Designing a nanobody against a bacterial nucleotidyltransferase domain

The target is a polymerase nucleotidyl transferase domain-containing protein from Bacteria; enzymes with this kind of domain transfer nucleotides onto other molecules. The sequence used here may be only one domain of it.

Target sequence: MDQRQIEKPIKKFLSSIPKHVKVEKVVLFGSFSKNKATTASDIDVFIVSNSFIKWDEDKRLDMLYKASRFIEPEIHPWGITLDEWQSANEFSLIGQARKKGKSINYDP

The binder is a nanobody, a single antibody domain that meets its target mainly through three loops, CDR1, CDR2 and CDR3.

Starting binder sequence: QVQLVESGGGLVQPRGSLRLSCAASGFTSSIYFISWYRQAPGKEREMVSTINMGTGSANYSDSVKGRFTISRDNAKNTVYLHMNSLKPEDTAVYYCNAMTLYGAPWGQGTQVTVSS

Structure prediction before any mutation:
Amino acid sequence: MDQRQIEKPIKKFLSSIPKHVKVEKVVLFGSFSKNKATTASDIDVFIVSNSFIKWDEDKRLDMLYKASRFIEPEIHPWGITLDEWQSANEFSLIGQARKKGKSINYDP
Amino acid sequence: QVQLVESGGGLVQPRGSLRLSCAASGFTSSIYFISWYRQAPGKEREMVSTINMGTGSANYSDSVKGRFTISRDNAKNTVYLHMNSLKPEDTAVYYCNAMTLYGAPWGQGTQVTVSS
Repeated sequence: MDQRQIEKPIKKFLSSIPKHVKVEKVVLFGSFSKNKATTASDIDVFIVSNSFIKWDEDKRLDMLYKASRFIEPEIHPWGITLDEWQSANEFSLIGQARKKGKSINYDP
Repeated sequence: QVQLVESGGGLVQPRGSLRLSCAASGFTSSIYFISWYRQAPGKEREMVSTINMGTGSANYSDSVKGRFTISRDNAKNTVYLHMNSLKPEDTAVYYCNAMTLYGAPWGQGTQVTVSS
């Protein structure tokens, strides 16, 4: 999928994130891999923010999934801190996104 | 956390077959890929095969294409490596590896020896 085809859905998603969450990086990981039960292309989006430091993973995911509702194509968001982004194992999902992912501008 | 345990290694004759198992436990829903690697004496660890735990899509190194098959049993959280037409150069310690969000845990390895 061309980056320009996903720009609108990504901006819509980002605008739905609460303003008190200070987004520091937005990274697309171009795995368009399908879930086992679906044939649709999905967008994996990593939101890097130190606003997440005091949030557990469930709280981060709940907020991000609410922000991603009703967006086509479906967005699979991840919320991680700067430290988690930098220190994750290079062969982990985050590590691969760090190496192969595409950073995007998200100036509000 | 995710733990991986390999089993099924052993001594086998050339052209023989073995099935390796990689049993995953712990927070297994966090696993995106499981891969088999191998390391022969004096050589670097190399990728053998990988499987996408969500889609079931598999990939293989050129050295094993057509001879090895990777498969999964999600009900048992287990990945298998079916090895056929084994050659002496397949002799190695075989390791499974899981890609998770933050980590990439390894199993302890299982020895496969193909006698000449």

Residues are numbered sequentially along each chain as shown. The site on the target combines a greasy patch (Phe46, Trp78, Leu93, Ile94), a loop running from Ala88 to Ser92, and the acidic helix residues Glu57 and Glu84. In the starting design, CDR3 does most of the work: binder Met99, Leu101, Tyr102 and Ala104 pack on the site, and the backbone of Thr100, Leu101 and Tyr102 hydrogen-bonds to it. Tyr32 in CDR1 and Thr55 in CDR2 add contacts at the edges. Every structure and every outcome below is computed, not measured, so whether any of these designs really binds is unknown.

1. What does combining Thr55 to Glu, Tyr102 to Asn and Ala104 to Ser do to predicted binding? In the starting design, which is the first running best, Thr55 packs on target Lys34 and Ala104 on target Phe91. Tyr102 hydrogen-bonds to target Glu57, packs on Glu57, Glu84 and Ile94, and pairs backbone to backbone with Asn89.
Result: Nothing notable; predicted binding holds steady, and the running best stays. Glu55 now hydrogen-bonds to target Ser33, Ser104 still packs on Phe91, and Asn102 keeps only the backbone pairing. The contacts don't explain why losing the tyrosine ring costs so little here, and the three substitutions can't be separated.

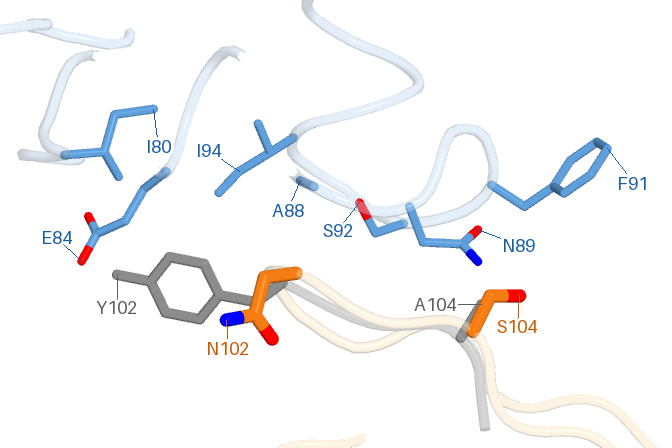
Close-up of Tyr102 to Asn and Ala104 to Ser, with the old side chains gray, the new ones orange and the target's residues, including Glu84, Asn89, Phe91 and Ile94, blue. Only one of the repeated predictions is pictured each time, with dashes for its possible hydrogen bonds; some don't hold up in repeat predictions, and the text doesn't count them.

2. Is the binder predicted to stick better to the target with Tyr32 to Ile? Tyr32, in CDR1, packs on target Trp78 and Leu93.
Result: No, predicted binding stays roughly where it was, and the running best is kept. Ile32 still packs on Leu93 but no longer on Trp78. A likely reason is that isoleucine, though not aromatic, is still greasy enough for this patch.

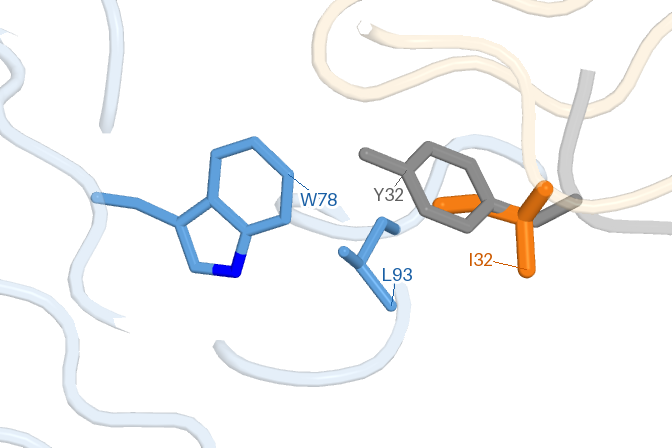
Close-up of Tyr32 to Ile beside target Trp78 and Leu93.

3. Quick sanity check on Tyr102 to Trp: gain, loss or wash? The tyrosine is the CDR3 residue that reaches target Glu57, Glu84 and Ile94 while its backbone pairs with Asn89.
Result: Loss, by prediction, so the running best stays. Trp102 packs on Glu57 and Ile94, but the hydrogen bond to Glu57, the packing on Glu84 and the backbone pairing with Asn89 are all gone. The larger side chain probably fits this spot less well.

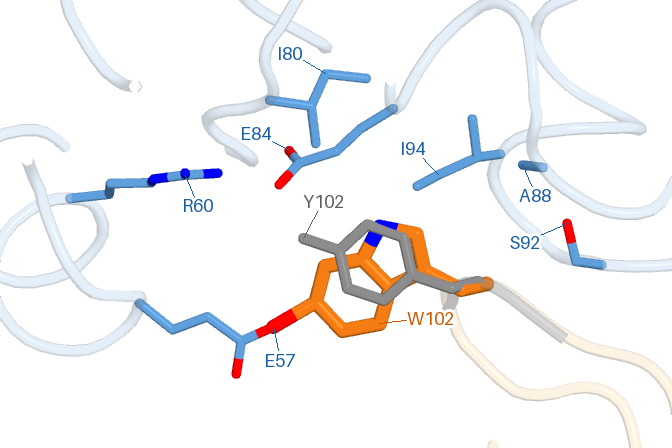
Close-up of Tyr102 to Trp, with target residues including Glu57, Glu84 and Ile94.

4. How should Tyr102 to Phe be classed: predicted binding increased, decreased or unchanged? This substitution removes only the hydroxyl group from the same tyrosine, and with it the means of hydrogen-bonding to target Glu57.
Result: Unchanged, by prediction, and the running best stays. Phe102 packs on Glu84 and Ile94 and keeps the backbone pairing with Asn89. This suggests that the hydroxyl is not essential here as long as the ring remains.

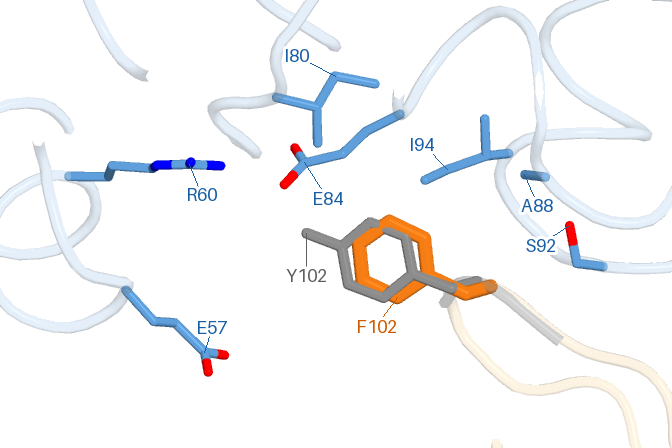
Close-up of Tyr102 to Phe, with target residues including Glu57, Glu84 and Ile94.

5. Does combining Tyr32 to Phe, Gly54 to Ala and Thr100 to Ser bring the binder a predicted gain over the running best? Tyr32 packs on target Trp78 and Leu93, Gly54 in CDR2 only grazes Asn35, and Thr100 pairs backbone to backbone with Leu93.
Result: No; predicted binding matches the reference, which stays in place. Phe32 and Ser100 keep the old contacts, while Ala54 has no steady one. Elsewhere, binder Phe27 gains packing on Glu57, and Leu101 swaps packing on Leu93 for packing on Phe46. The steady outcome fits such mild changes, each of which preserves the general character of its position.

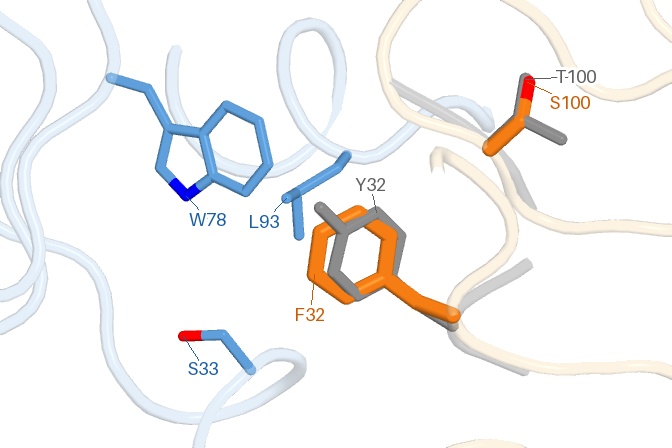
Close-up of Tyr32 to Phe and Thr100 to Ser, with target Ser33, Trp78 and Leu93.

6. Does Leu101 to His make this a better binder, by prediction? Leu101, in CDR3, packs on target Trp78, Leu93 and Ile94, and its backbone hydrogen-bonds to Ser92 and Ile94.
Result: No, a far worse one by prediction, and the running best stays. The model no longer places the binder with any confidence, so there are no new contacts to read. A polar histidine is probably a poor match for such a greasy patch.

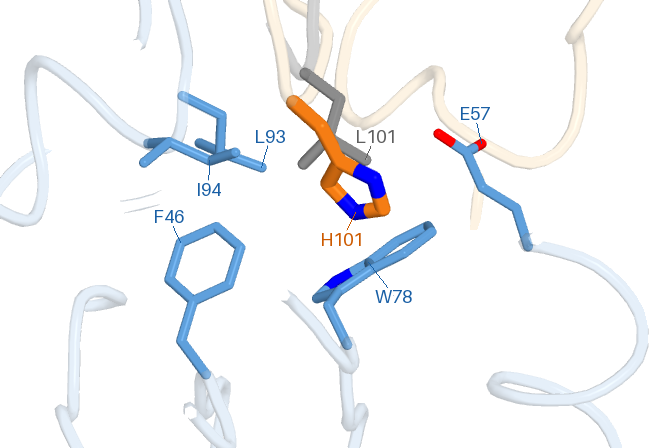
Close-up of Leu101 to His, with target residues including Trp78, Leu93 and Ile94.

7. What do Leu101 to Phe, Tyr102 to His and Ala104 to Ser do to predicted binding when made together? They alter three CDR3 positions at once: the leucine on the greasy patch, the tyrosine beside target Glu57, and the alanine that packs on Phe91.
Result: They weaken predicted binding severely, and the running best stays. Again the model finds no dependable placement, so the contacts can't show which substitution is at fault. Phenylalanine is greasy too, so polarity at position 101 can't be the explanation this time; its extra size may be.

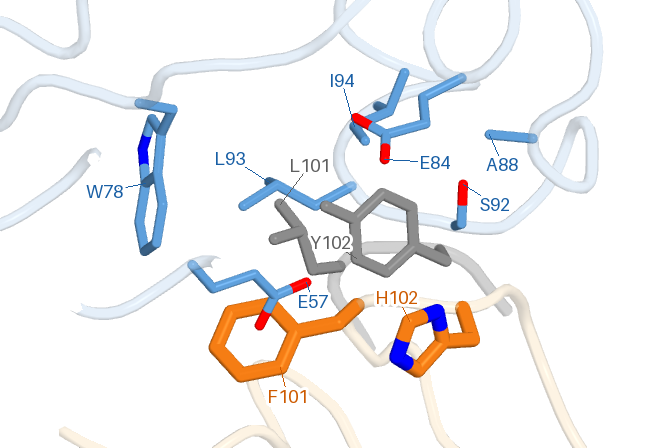
Close-up of Leu101 to Phe and Tyr102 to His, the variant laid onto the earlier design's pose, with target residues including Glu57, Trp78, Leu93 and Ile94.

8. I am weighing Thr55 to Lys and would appreciate a view: is it predicted to make the binder stick better to the target? Thr55 lies in CDR2, at the rim of the interface, and packs on target Lys34.
Result: Yes, predicted binding improves, and this candidate becomes the running best. Lys55 forms a salt bridge with target Asp44, and the whole pose shifts. Binder Tyr32 now hydrogen-bonds to Asp44 and packs on Phe29 but leaves Trp78, Phe27 packs on Glu57, and Leu101 gives up its packing on Leu93. The likely source of the gain is the pairing of opposite charges, where threonine had offered none.

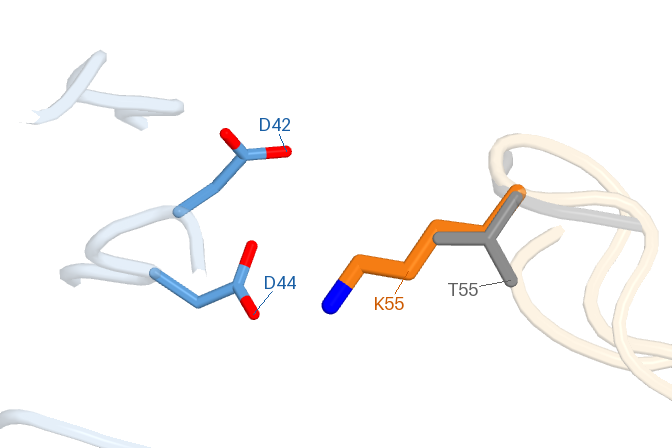
Close-up of Thr55 to Lys, the old binder laid onto the new pose, with target Asp42 and Asp44.

9. Gain, loss or wash for Tyr32 to Phe, Lys55 to Asp and Gly103 to Asp together? In the running best, Tyr32 packs on target Phe29 and Leu93 and hydrogen-bonds to Asp44, Lys55 holds its salt bridge to Asp44, and Gly103 only brushes Asn89 and Ser92.
Result: Gain, by prediction, and this candidate becomes the running best. Phe32 packs on Trp78 and Leu93, Leu101 regains Leu93 but leaves Phe46, and binder Phe33 packs on the target's own Phe32. Asp55 comes near Ser33 and Lys36, and Asp103 still only brushes the loop. Asp55 may benefit from the positive charge of Lys36, but the three substitutions can't be told apart.

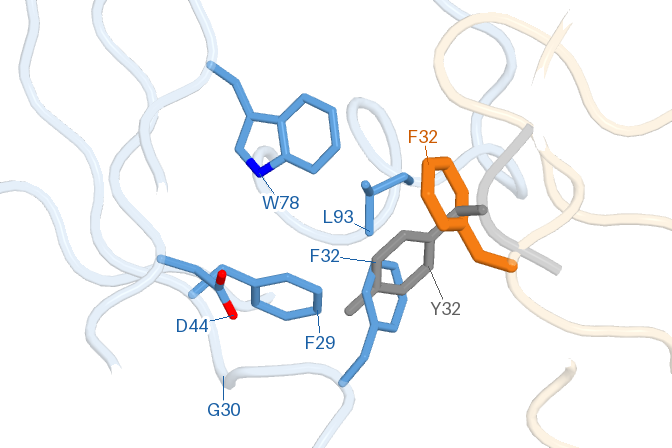
Close-up of Tyr32 to Phe, with target residues including Phe29, Asp44, Trp78 and Leu93.

10. Is predicted binding increased, decreased or unchanged by Phe32 to Pro, Ser57 to Leu and Leu101 to Trp together? Phe32 packs on target Trp78 and Leu93, Ser57 in CDR2 lies loosely near Lys36, and Leu101 covers the greasy patch.
Result: Decreased, by prediction and by a wide margin; the running best stays. Pro32 keeps only Leu93, and Leu57 has no steady contact. Trp101 keeps every contact of the leucine and adds Phe29 and Phe46, so the contacts don't account for so large a drop.

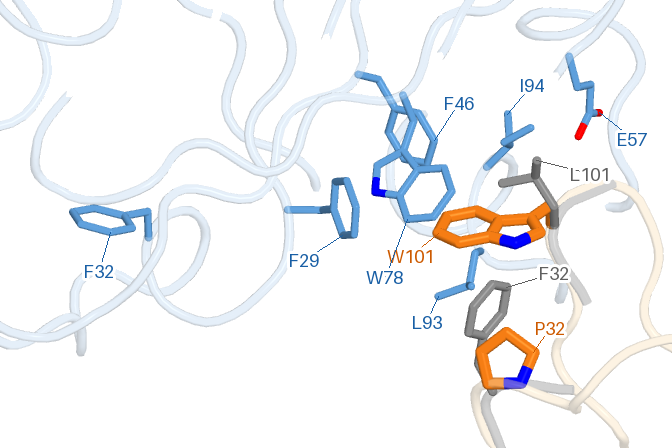
Close-up of Leu101 to Trp and Phe32 to Pro, with target residues including Phe29, Phe46, Trp78 and Leu93.

11. Does Tyr102 to Gly bring the binder a predicted gain over the running best? The tyrosine still hydrogen-bonds to target Glu57, packs on Glu57, Glu84 and Ile94, and pairs through its backbone with Asn89.
Result: No, predicted binding weakens, and the running best stays. Gly102 retains the backbone pairing alone. Since glycine has no side chain, the loss probably reflects the missing ring contacts, although Asn102 lacked them too and passed without loss in its combination.

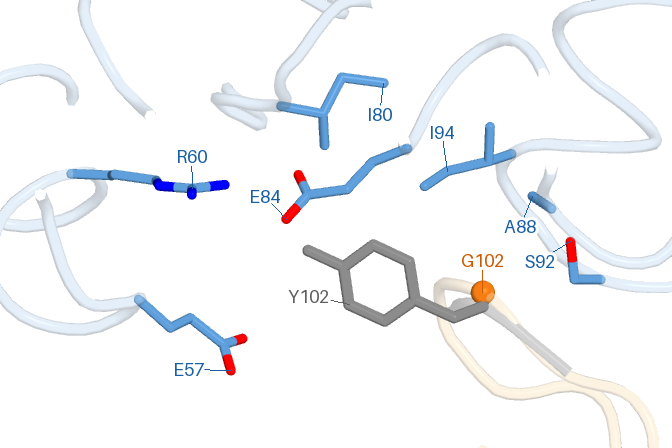
Close-up of Tyr102 to Gly, with target residues including Glu57, Glu84 and Ile94.

12. Does Ser57 to Asp make this a better binder, by prediction? Ser57 sits in CDR2, at the fringe of the interface, with only a loose approach to target Lys36.
Result: No, it's no different by prediction, and the running best stays. Asp57 has no steady contact, so its negative charge apparently finds no firm partner in Lys36.

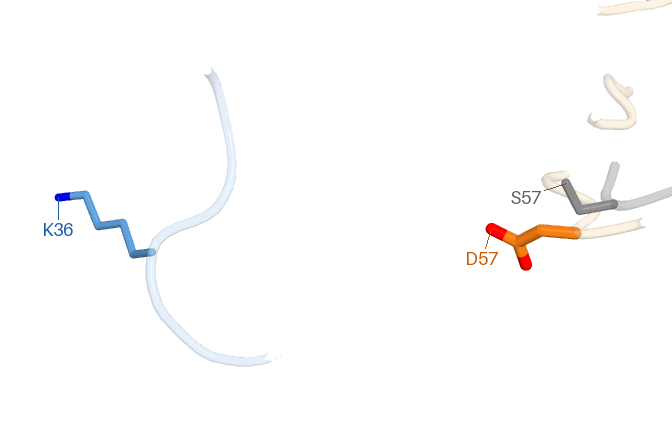
Close-up of Ser57 to Asp beside target Lys36.

13. What does Leu101 to Ala do to predicted binding? The leucine packs on target Trp78, Leu93 and Ile94, with backbone hydrogen bonds to Ser92 and Ile94.
Result: It weakens predicted binding, and the running best stays. Ala101 keeps both backbone hydrogen bonds but none of the packing, and binder Phe33 also loses its contact with target Phe32. The small methyl group probably leaves the greasy patch poorly covered.

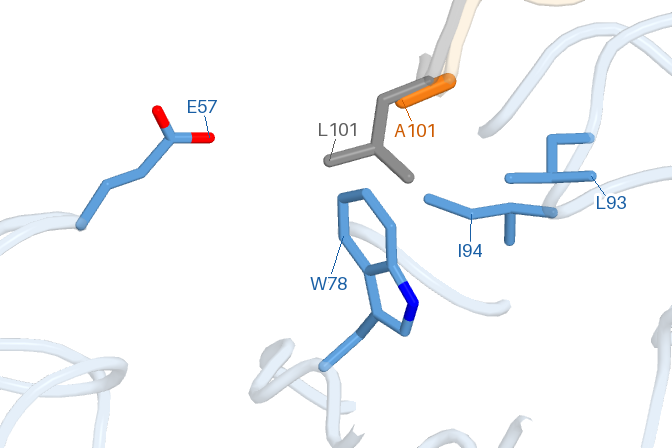
Close-up of Leu101 to Ala, with target Glu57, Trp78, Leu93 and Ile94.

14. Are Phe33 to Glu, Gly54 to Thr and Ala104 to Gly, made together, predicted to help the binder stick better? Binder Phe33 packs on target Phe32, Gly54 has no steady contact, and Ala104 packs on Phe91.
Result: Yes, predicted binding improves, and this candidate becomes the running best. Glu33 and Thr54 touch nothing steadily, and Gly104 only skims Asn89, Phe91 and Ser92. Leu101 gains packing on Phe46 but loses its backbone hydrogen bond to Ser92. These contacts don't explain the improvement, nor do they show which substitution matters.

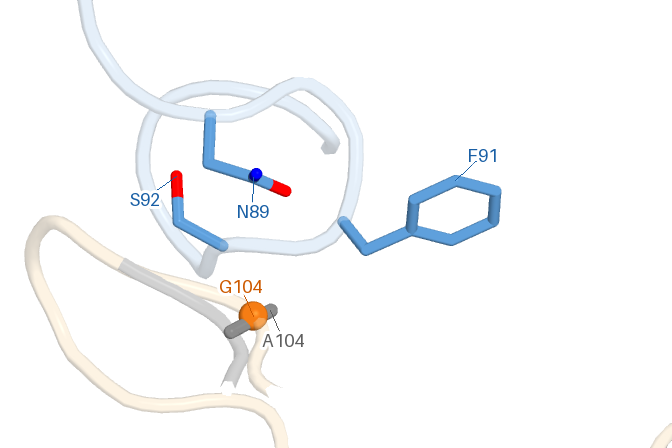
Close-up of Ala104 to Gly, with target Asn89, Phe91 and Ser92.

15. Gain, loss or wash: Leu101 to Asn, Tyr102 to Phe and Gly104 to Ile together? Leu101 packs on target Phe46, Trp78, Leu93 and Ile94, Tyr102 hydrogen-bonds to Glu57 and packs on Glu84 and Ile94, and Gly104 lies lightly against the loop.
Result: Loss, and a large one by prediction; the running best stays. No trustworthy placement emerges. Polar Asn101 on the greasy patch is a plausible cause, but bulky Ile104 could contribute as well.

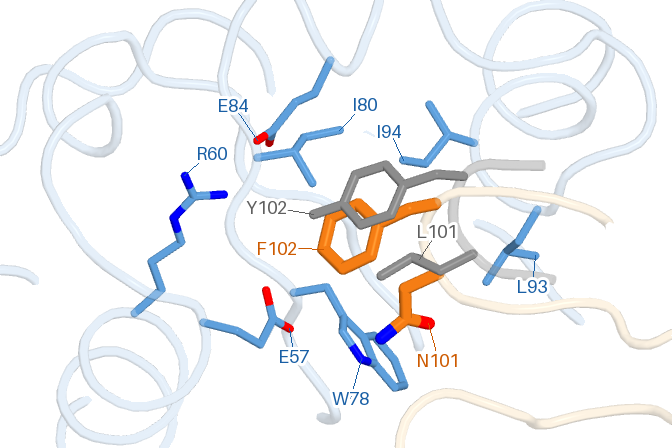
Close-up of Tyr102 to Phe and Leu101 to Asn, with target residues including Glu57, Trp78, Leu93 and Ile94.

16. How do Asn97 to Lys, Met99 to Val and Gly104 to Ser together affect predicted binding: increased, decreased or unchanged? Asn97 lightly touches target Phe91, Met99 packs on Ser92, Leu93 and Gln96, and Gly104 skims the loop.
Result: Decreased, by prediction and severely; the running best stays. Lys97 has no steady contact, the shorter Val99 no longer packs on Gln96, and Ser104 packs on Phe91 while binder Trp106 loses that same residue. These shifts look modest beside the size of the drop, and no single substitution can be blamed.

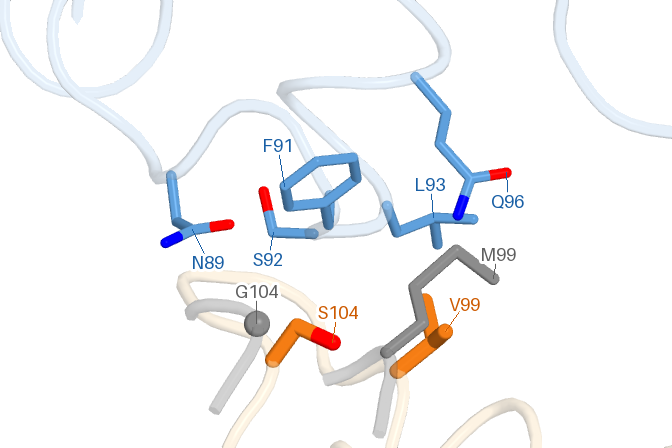
Close-up of Met99 to Val and Gly104 to Ser, with target residues including Phe91, Ser92, Leu93 and Gln96.

The overall best is therefore candidate 14, predicted to bind far better than the starting design. It differs from the start by Tyr32 to Phe, Phe33 to Glu, Gly54 to Thr, Thr55 to Asp, Gly103 to Asp and Ala104 to Gly.

Final binder sequence: QVQLVESGGGLVQPRGSLRLSCAASGFTSSIFEISWYRQAPGKEREMVSTINMTDGSANYSDSVKGRFTISRDNAKNTVYLHMNSLKPEDTAVYYCNAMTLYDGPWGQGTQVTVSS

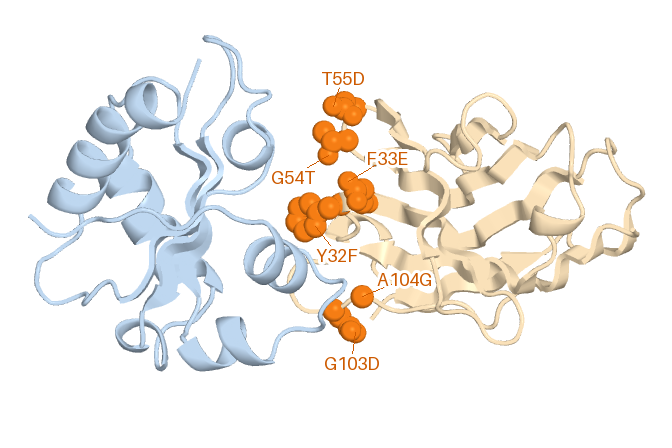
The whole final complex, target pale blue and binder pale orange, with the side chains that differ from the start shown as orange spheres.

What does this target want from a binder? Above all, the predictions favor a leucine at position 101, set among target Phe46, Trp78, Leu93 and Ile94. Alanine alone weakens predicted binding and histidine alone ruins it, while phenylalanine, tryptophan and asparagine appear only in combinations that fail badly. At 102 they favor a tyrosine or phenylalanine ring against Glu84 and Ile94; tryptophan and glycine are worse, although asparagine passes without loss in one combination. The backbone pairing of 100, 101 and 102 with the target is worth preserving.

Position 32 suits a greasy side chain near Leu93: tyrosine, phenylalanine and isoleucine all serve, while proline appears only in a failed combination. Met99 packs on Ser92, Leu93 and Gln96 in the best design and is a sensible residue to keep, though valine was never tried there alone. At 104, small residues are the safer choice, with glycine in the best design.

The CDR2 rim is more forgiving. Lysine at 55 helps on its own in the predictions, yet aspartate there belongs to a later, better combination, so no single charge is required. What the predictions advise against is polarity or a poor fit at 101, and, with less certainty, loss of the ring at 102.